# Reading the helical face of a hemerythrin domain

A methionine sits on one of the target's helices, with binder phenylalanines resting against it. The target is a hemerythrin domain-containing protein from Nitrospiraceae, and its partner here is a 64-residue minibinder that faces it with helices 1 and 3.

Target sequence: MGIVQQYLAEDHARLDALLQRTIGKQEKIDHQAYSEFRSGLLRHIAMEEKVLFPTIQRMRGGTPLPLTDKLRLDHGALGTLIMPTPTRAIIKLLRAILDAHKALEEGSDGLYAQCEQVAGVGIEDLFRRLQAVSPVSVADYSDSPAVFATIRRVVMRAGYPTESLWPHQREQLQS

Starting binder: DEEEEEDIIDLAYAFFRKQVYGSRGEAARRFIRRLVRRNPRNEEIWEQLRVFFPDEFEEVIREL

The predicted pose of the binder on its target:
Amino acid sequence: MGIVQQYLAEDHARLDALLQRTIGKQEKIDHQAYSEFRSGLLRHIAMEEKVLFPTIQRMRGGTPLPLTDKLRLDHGALGTLIMPTPTRAIIKLLRAILDAHKALEEGSDGLYAQCEQVAGVGIEDLFRRLQAVSPVSVADYSDSPAVFATIRRVVMRAGYPTESLWPHQREQLQS
Amino acid sequence: DEEEEEDIIDLAYAFFRKQVYGSRGEAARRFIRRLVRRNPRNEEIWEQLRVFFPDEFEEVIREL
């Protein structure tokens, strides 16, 4: 396994562990773990959006790898789902999307393996640039109806069902 | 419609990029002006702009 592939897959594992901690053994959501997850997720996406995808596209003469468009849709879905105050329904959907997203990236013929092949001798420089990506400040939660309307559209565009958010979200607000 | 759907998705992605890359005030205002002009009667898009880009949207609307 190449160094960039290993670095990014290990970051996925860290994000998985953080997301698991948010709903671990307790009924209540661990908001500290979720805050760390939001920041870590946005940094992971920044590494891919600001460094990985543009670098690989440039090395390919301007042509992105075939999975790039789908993965950007997933990034939008994940990025909008973290805008509202978390609920168990939101966290479960985040996990489902992240699992599907990682499968496209981490497989033996997945995006990360393809990036390693394209980068070749350039892989060490790419690795250093990924490590240099700064932490990302995360906006305060927003629970406006406009946020949930946006979530629905973006998540469905990425190919994921959203029905679990509406009935469950209403019941939680009534508590 | 399809054009409205794309604008809503572009808006969400623009806000996501604002969080990832940091704010670029004038670039955000240009984006907001474009969306307002393309969607002058779309209350949903205007409310989303207000929620996602509150300061930039207020400046743009004040100038119109």

Every structure and binding change below is computed from a model of the interface, not measured. Each variant makes replacements in the binder and is compared with the parent sequence, the best design up to that point.

## The phenylalanines around target Met83

Problem: Should E6P/F15I be considered a gain-of-binding variant?

Solution: No, it is predicted to lose a great deal of binding. In the parent sequence, binder Glu6 forms a salt bridge with target Arg157, and binder Phe15 lies against Met83. The variant cannot be placed reliably. Losing either the charge or the ring could be responsible.

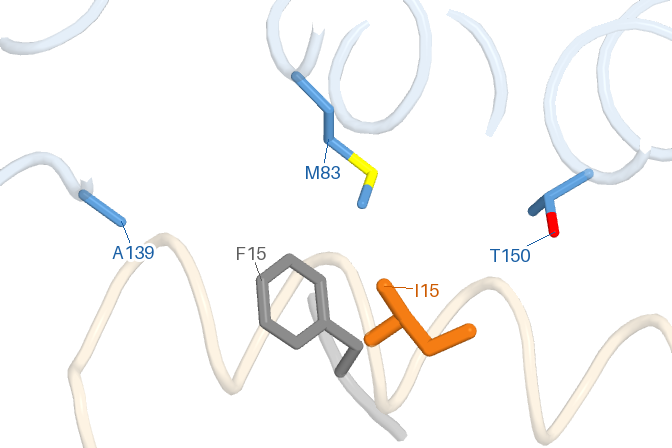
F15I near target Met83, Ala139 and Thr150, with the old side chain gray, the new one orange and target residues blue. The close-ups each come from a single predicted structure, whose polar contacts are dashed; the text goes by what most predictions agree on, which may be fewer bonds.

Problem: Is the F52I variant's predicted binding stronger or weaker?

Solution: Much weaker. Binder Phe52, on helix 3, spans target Met83, Val147 and Thr150, and with isoleucine the model finds no convincing arrangement. Both side chains are hydrophobic, so the ring's reach and flat shape probably matter.

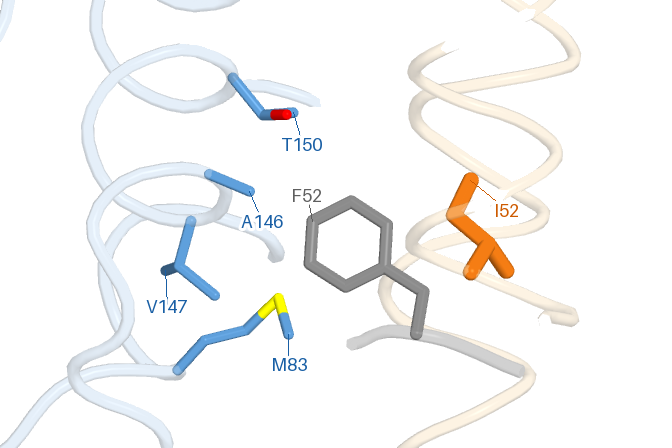
F52I among target Met83, Ala146, Val147 and Thr150.

Problem: Does F15L/F52E damage the modelled interface?

Solution: Yes, binding likely suffers badly. Both rings touching target Met83 are gone, and the binder's position becomes uncertain. Glutamate brings charge to a largely nonpolar patch, though the leucine may also contribute.

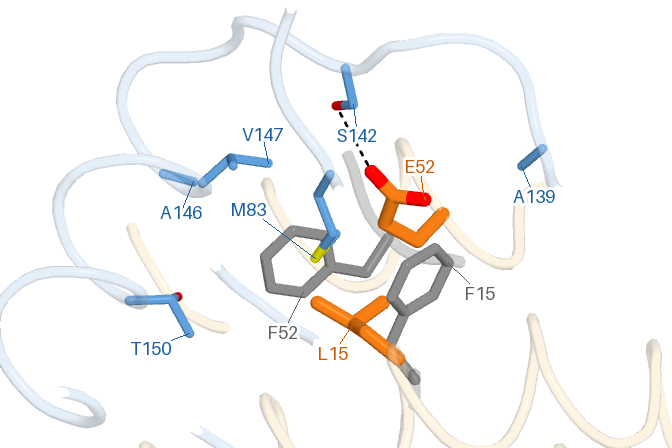
F15L/F52E around target Met83, Val147 and Thr150.

Problem: Does F16T/F52I disrupt the binder's association with the target?

Solution: Yes, association is predicted to be disrupted. The parent's Phe16 covers target Leu42, Ile45 and Gly79, a lot of surface for a small threonine to fill. No dependable complex emerges, so contacts cannot explain why the loss is milder than with F52I alone.

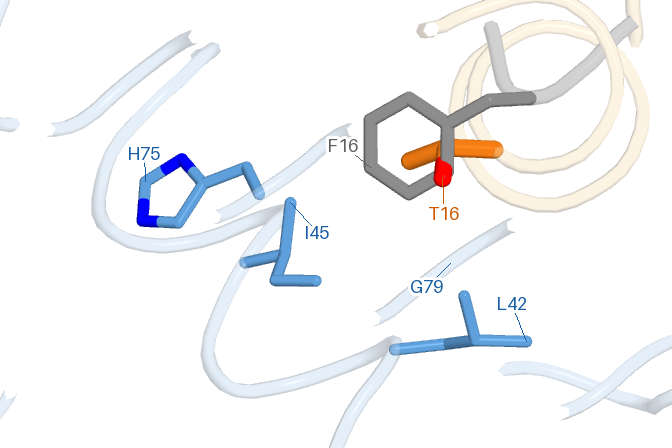
F16T beside target Leu42, Ile45, His75 and Gly79.

## The patch around target Leu42 and Ala46

Problem: Is Y13R/Q19S expected to enhance affinity, reduce it or leave it unchanged?

Solution: Reduce it. Binder Tyr13 hydrogen-bonds to target Glu49, whereas arginine bonds to the backbone of target Arg72. Binder Gln19 rests on target Leu42, which the shorter serine only grazes. Either change could account for the drop.

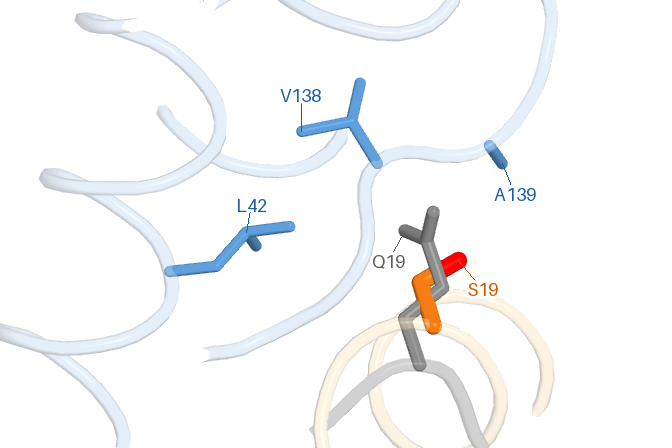
Q19S near target Leu42, Val138 and Ala139.

Problem: Does V20T/V51I count as a gain-of-binding variant?

Solution: No, it loses binding in the model. Binder Val20 touches target Ala46 and Lys50, while threonine keeps only Ala46. Binder position 51 skims the target with either side chain. Swapping a methyl for a hydroxyl at position 20 is the likelier cause, but it is not tested alone.

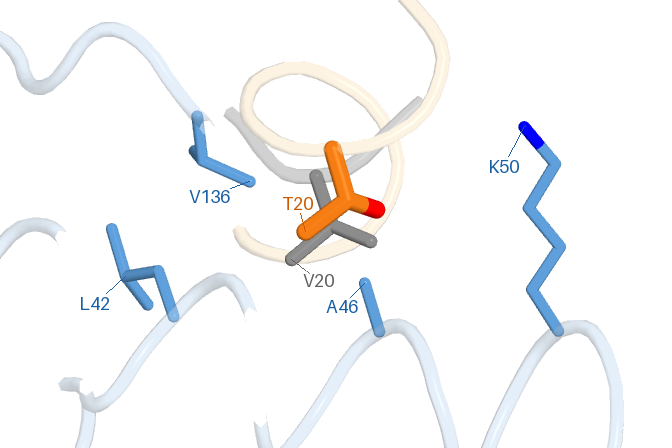
V20T near target Leu42, Ala46 and Lys50.

Problem: Pick the word for the V20I variant's computed binding: stronger or weaker?

Solution: Stronger. Isoleucine keeps the contacts with target Ala46 and Lys50 and also reaches Leu42, while binder Tyr13 gains contact with target Val154. The extra carbon appears to fill spare room on a hydrophobic surface. V20I joins the parent sequence.

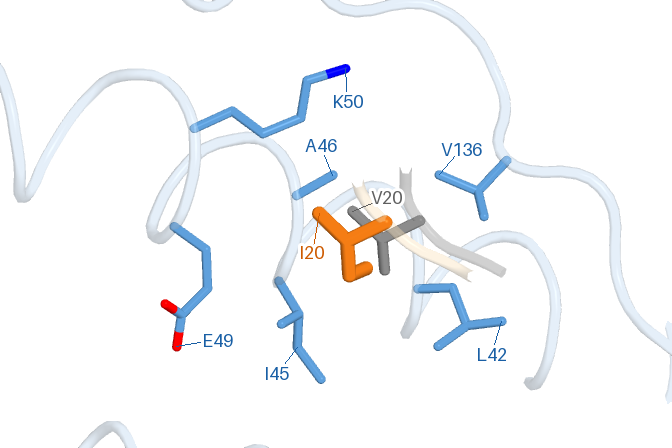
V20I beside target Leu42, Ala46 and Lys50.

## Target Ala146 and the nearby arginines

Problem: Can you tell whether E5D/Q48V damages the interface?

Solution: It does not; binding likely benefits. Binder Asp5 keeps glutamate's packing on target Arg153 and makes a salt bridge that this parent lacks. Binder Val48 stays against target Ala146 but gives up glutamine's hydrogen bonds to that residue's backbone and to Thr150. Those bonds seem dispensable, though the credit cannot be divided. Both replacements are carried forward.

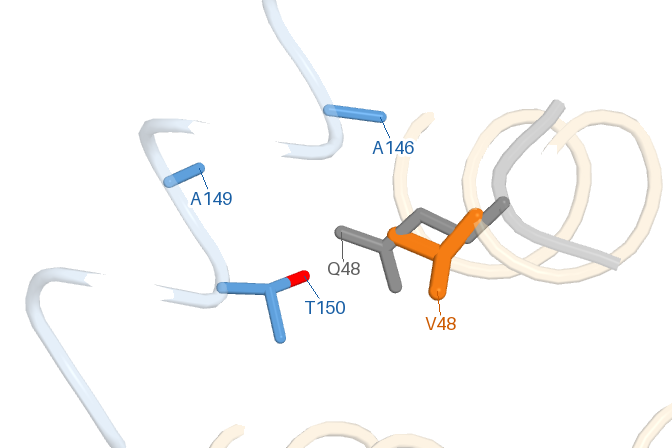
Q48V near target Ala146, Ala149 and Thr150.

Problem: Is association with the target disrupted by E44M/F52S?

Solution: Yes, severely, according to the prediction. Binder Met44 trades glutamate's salt bridge with target Arg153 for packing on Ala146 and Ala149. Binder Ser52 makes no lasting contact, and binder Asp5 and Ile9 stop packing on Arg153. Given F52I, losing the ring may be enough to explain this.

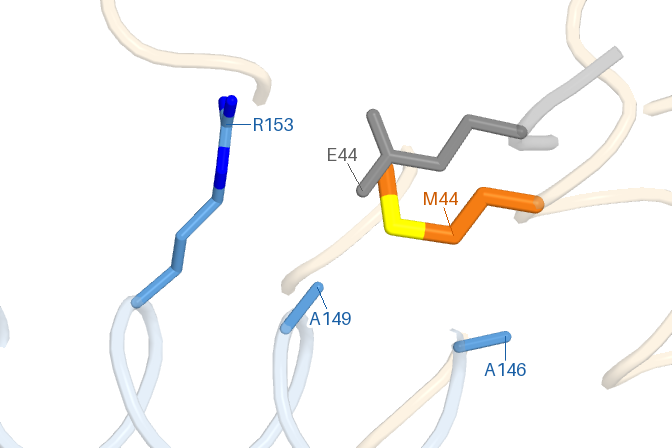
E44M near target Ala146, Ala149 and Arg153.

Problem: Categorise F15Y/F52D by its predicted effect on affinity.

Solution: Strongly affinity-reducing, with no trustworthy placement of the binder. Tyrosine preserves a ring at position 15, but aspartate puts a short, charged group where Phe52 covers target Met83, Val147 and Thr150. That is the more suspect change, leaving tyrosine's own effect unknown.

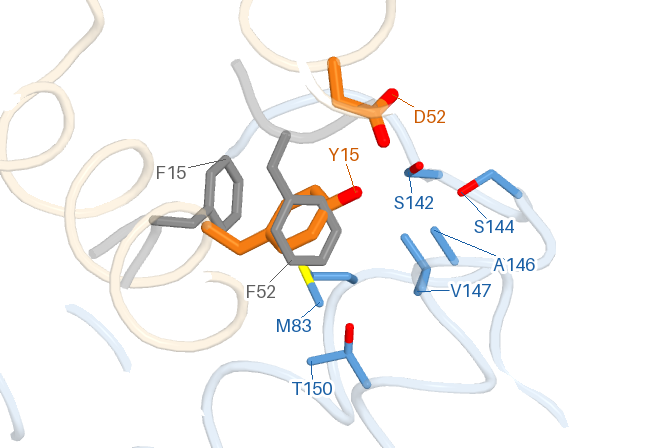
F15Y/F52D around target Met83, Val147 and Thr150.

Problem: Should I9F/F52L be considered a gain-of-binding variant?

Solution: No, its predicted binding falls sharply. Binder Ile9 lies along target Arg153 and Arg157, whereas phenylalanine touches Val154 and Arg157. Binder Leu52 holds target Met83 but loses Val147 and Thr150. Leucine seems unable to span that patch, although the ring at position 9 may cost something too.

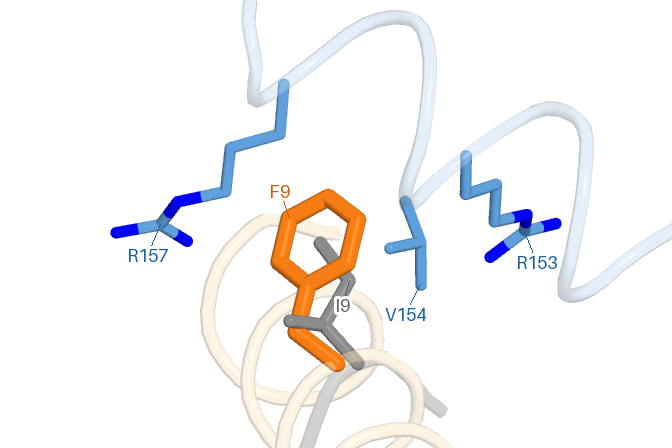
I9F near target Arg153, Val154 and Arg157.

Problem: Does I8Q/I9Y make modelled binding stronger or weaker?

Solution: Far weaker. In the parent sequence, binder Ile8 sits against target Thr150 and Arg153, with Ile9 alongside. An arginine's carbon stem offers hydrophobic surface, which polar glutamine and bulky tyrosine may suit poorly. That remains a guess, since the variant has no well-defined complex.

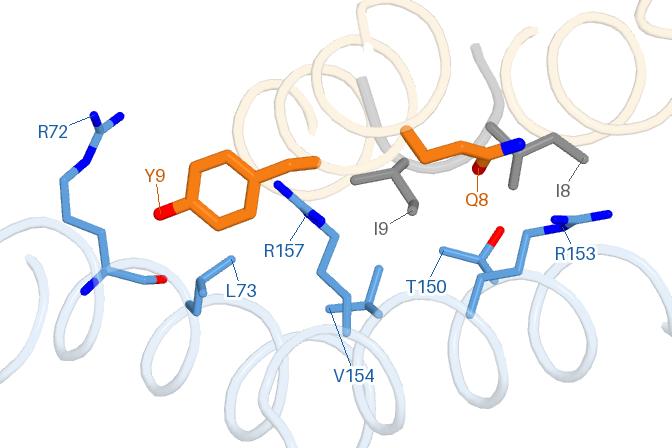
I8Q/I9Y near target Thr150, Arg153, Val154 and Arg157.

Problem: Would you say I9A damages the interface?

Solution: Yes, binding likely suffers greatly. Alanine still touches target Arg157 but no longer reaches Arg153, and binder Glu47 loses target Ala146. A new salt bridge from binder Asp10 to Arg157 does not compensate. This single replacement suggests that position 9 needs isoleucine's hydrophobic bulk.

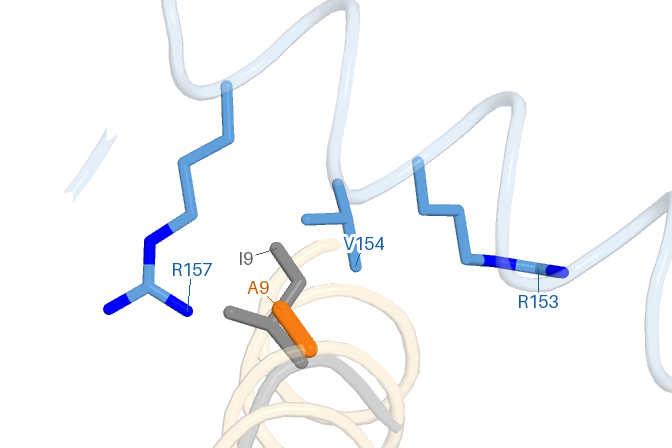
I9A beside target Arg153, Val154 and Arg157.

## Where helix 1 passes target Ile45 and His75

Problem: Does Y13N/Q19L disrupt association?

Solution: No, association is predicted to be about the same. Binder Tyr13 now lies on target Leu73 and Gly76, and asparagine gives up both. Binder Leu19 settles against target Leu42, which glutamine only brushes in this parent. The effects may cancel, or both may be small. The parent sequence stays.

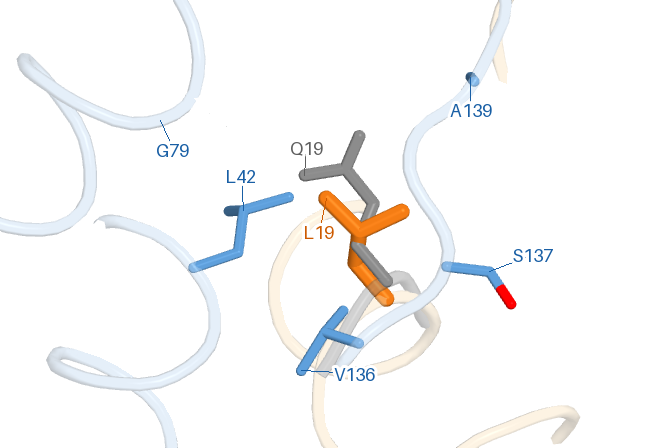
Q19L near target Leu42, Val136 and Ser137.

Problem: Is F15I/F16Q affinity-enhancing, affinity-reducing or affinity-neutral?

Solution: Strongly affinity-reducing in the prediction. Binder Ile15 still meets target Met83, but Gln16 keeps only Ile45 from phenylalanine's contacts with target Ile45, His75 and Gly79. Binder Asp5 and Ile9 also stop packing on target Arg153. A polar amide may suit this surface poorly, but F15I could share the blame.

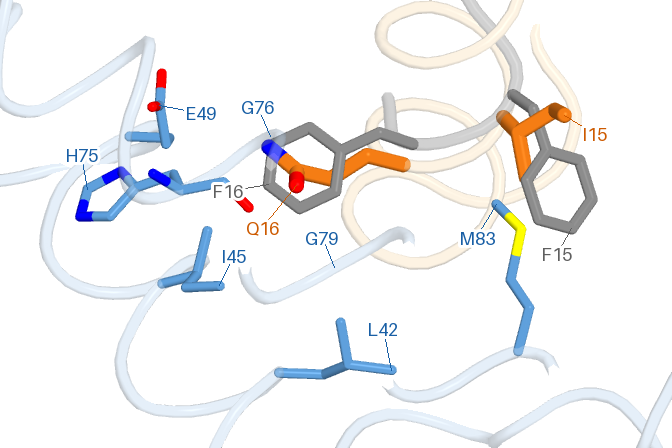
F15I/F16Q near target Ile45, His75, Gly79 and Met83.

Problem: Is R17L a gain-of-binding variant?

Solution: No, it is expected to lose binding. Neither side chain at binder position 17 touches the target consistently, so direct contacts do not explain the result. The effect may be indirect: binder Tyr13 loses target Gly76, and binder Glu47 loses target Ala146.

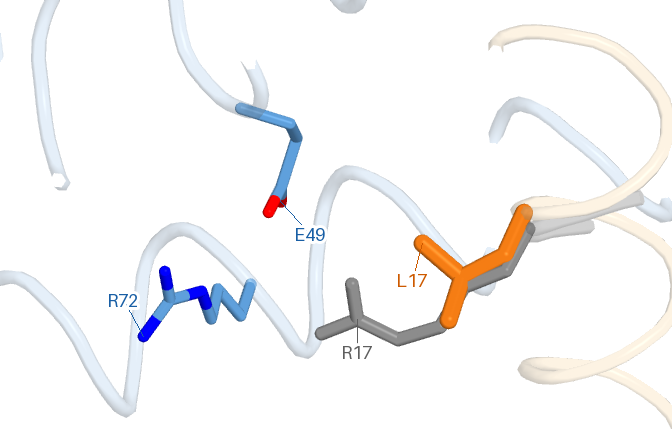
R17L near target Glu49 and Arg72.

Problem: Which describes the A12Q/F16I variant's predicted binding: stronger or weaker?

Solution: Much weaker, and the binder's placement is uncertain. Binder Ala12 sits just short of target Thr80, Thr150 and Val154, where glutamine may not fit. Isoleucine, branched next to the backbone, may also be the wrong shape to replace Phe16 against target Ile45 and His75.

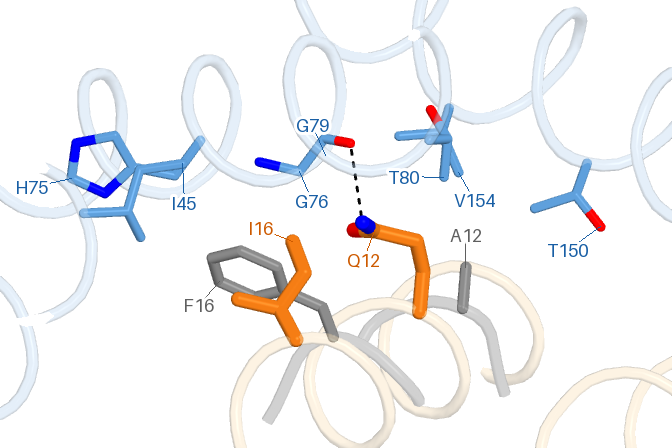
A12Q/F16I near target Ile45, His75, Thr80, Thr150 and Val154.

Problem: Does Y13N/F16L damage the interface?

Solution: No, it likely benefits binding. Binder Asn13 again has no steady contact, while Leu16 keeps target Ile45 and His75 and lets go of Gly79. Binder Ile9 and Ala12 now reach target Val154, and binder Glu4 forms a salt bridge with target Arg153. Some contacts lapse, including binder Phe52's with target Thr150. The smaller side chains may let helix 1 sit differently, though neither is tested alone. Both enter the parent sequence.

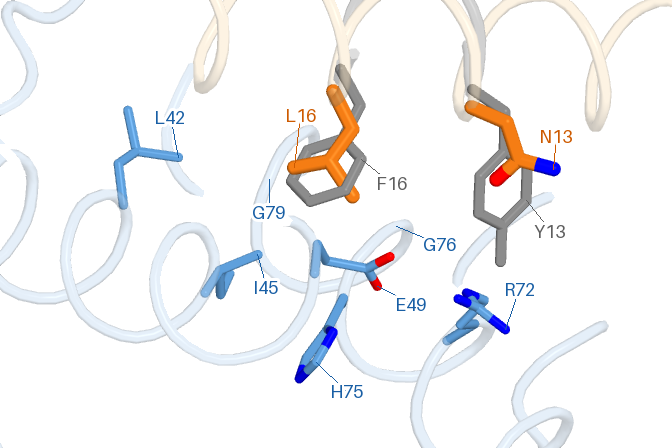
Y13N/F16L near target Ile45, Glu49, His75 and Gly79.

## Helix 3 beside target Ala146

Problem: Does E47D disrupt the binder's association with the target?

Solution: No, modelled association is essentially unaffected. Binder Glu47 rests on target Ala146, which the shorter aspartate scarcely reaches. Elsewhere, binder Phe52 regains target Thr150 while binder Ala12 loses target Val154, among other shifts. The Ala146 contact seems minor, and the parent sequence keeps Glu47.

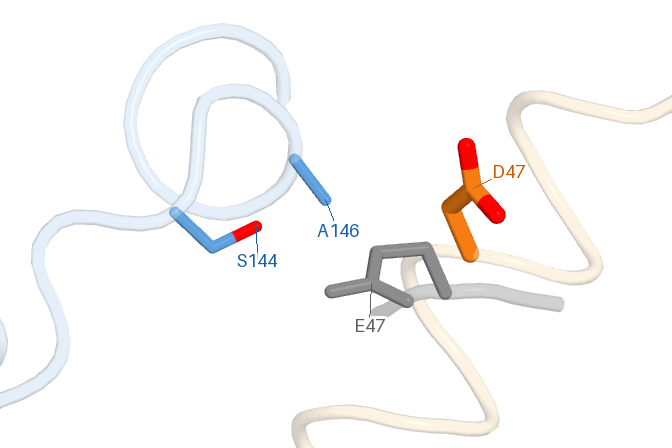
E47D near target Ser144 and Ala146.

## What this target asks of a binder

The best design carries E5D/Y13N/F16L/V20I/Q48V. Its predicted binding is far better than the starting binder's, and its interface is modelled with confidence.

Final binder: DEEEDEDIIDLANAFLRKQIYGSRGEAARRFIRRLVRRNPRNEEIWEVLRVFFPDEFEEVIREL

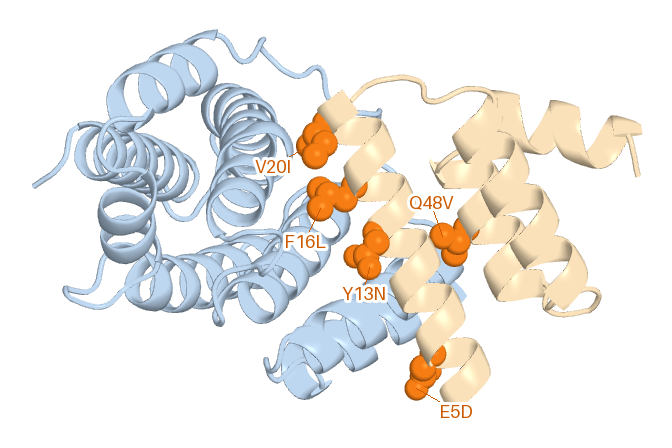
The final complex, with the target pale blue, the binder pale orange and side chains that differ from the start as orange spheres.

The predictions favor hydrophobic side chains of the right shape, most clearly at three binder positions that are tested singly. Phe52 covers target Met83 and Val147, and every variant that removes it fares worse. Ile9 lies against target Val154 and Arg157, where alanine appears too small and aromatic residues occur only in losing pairs. Ile20 improves on valine beside target Ala46 and Lys50.

Paired replacements give softer guidance. They favor keeping binder Phe15 on target Met83, Ile8 on target Thr150 and Arg153, and a small residue at position 12. Leucine suits binder position 16 alongside Asn13, and valine suits position 48 alongside Asp5. In the final model, binder Glu4, Asp5 and Glu44 pair with target Arg153, and Glu6 with Arg157, so acids are worth retaining there.

The predictions discourage polar or charged residues on the hydrophobic patches met by binder positions 16, 20 and 52. They also caution against treating hydrophobic side chains as interchangeable, or assuming that a residue without steady contacts, such as binder Arg17, is free to change.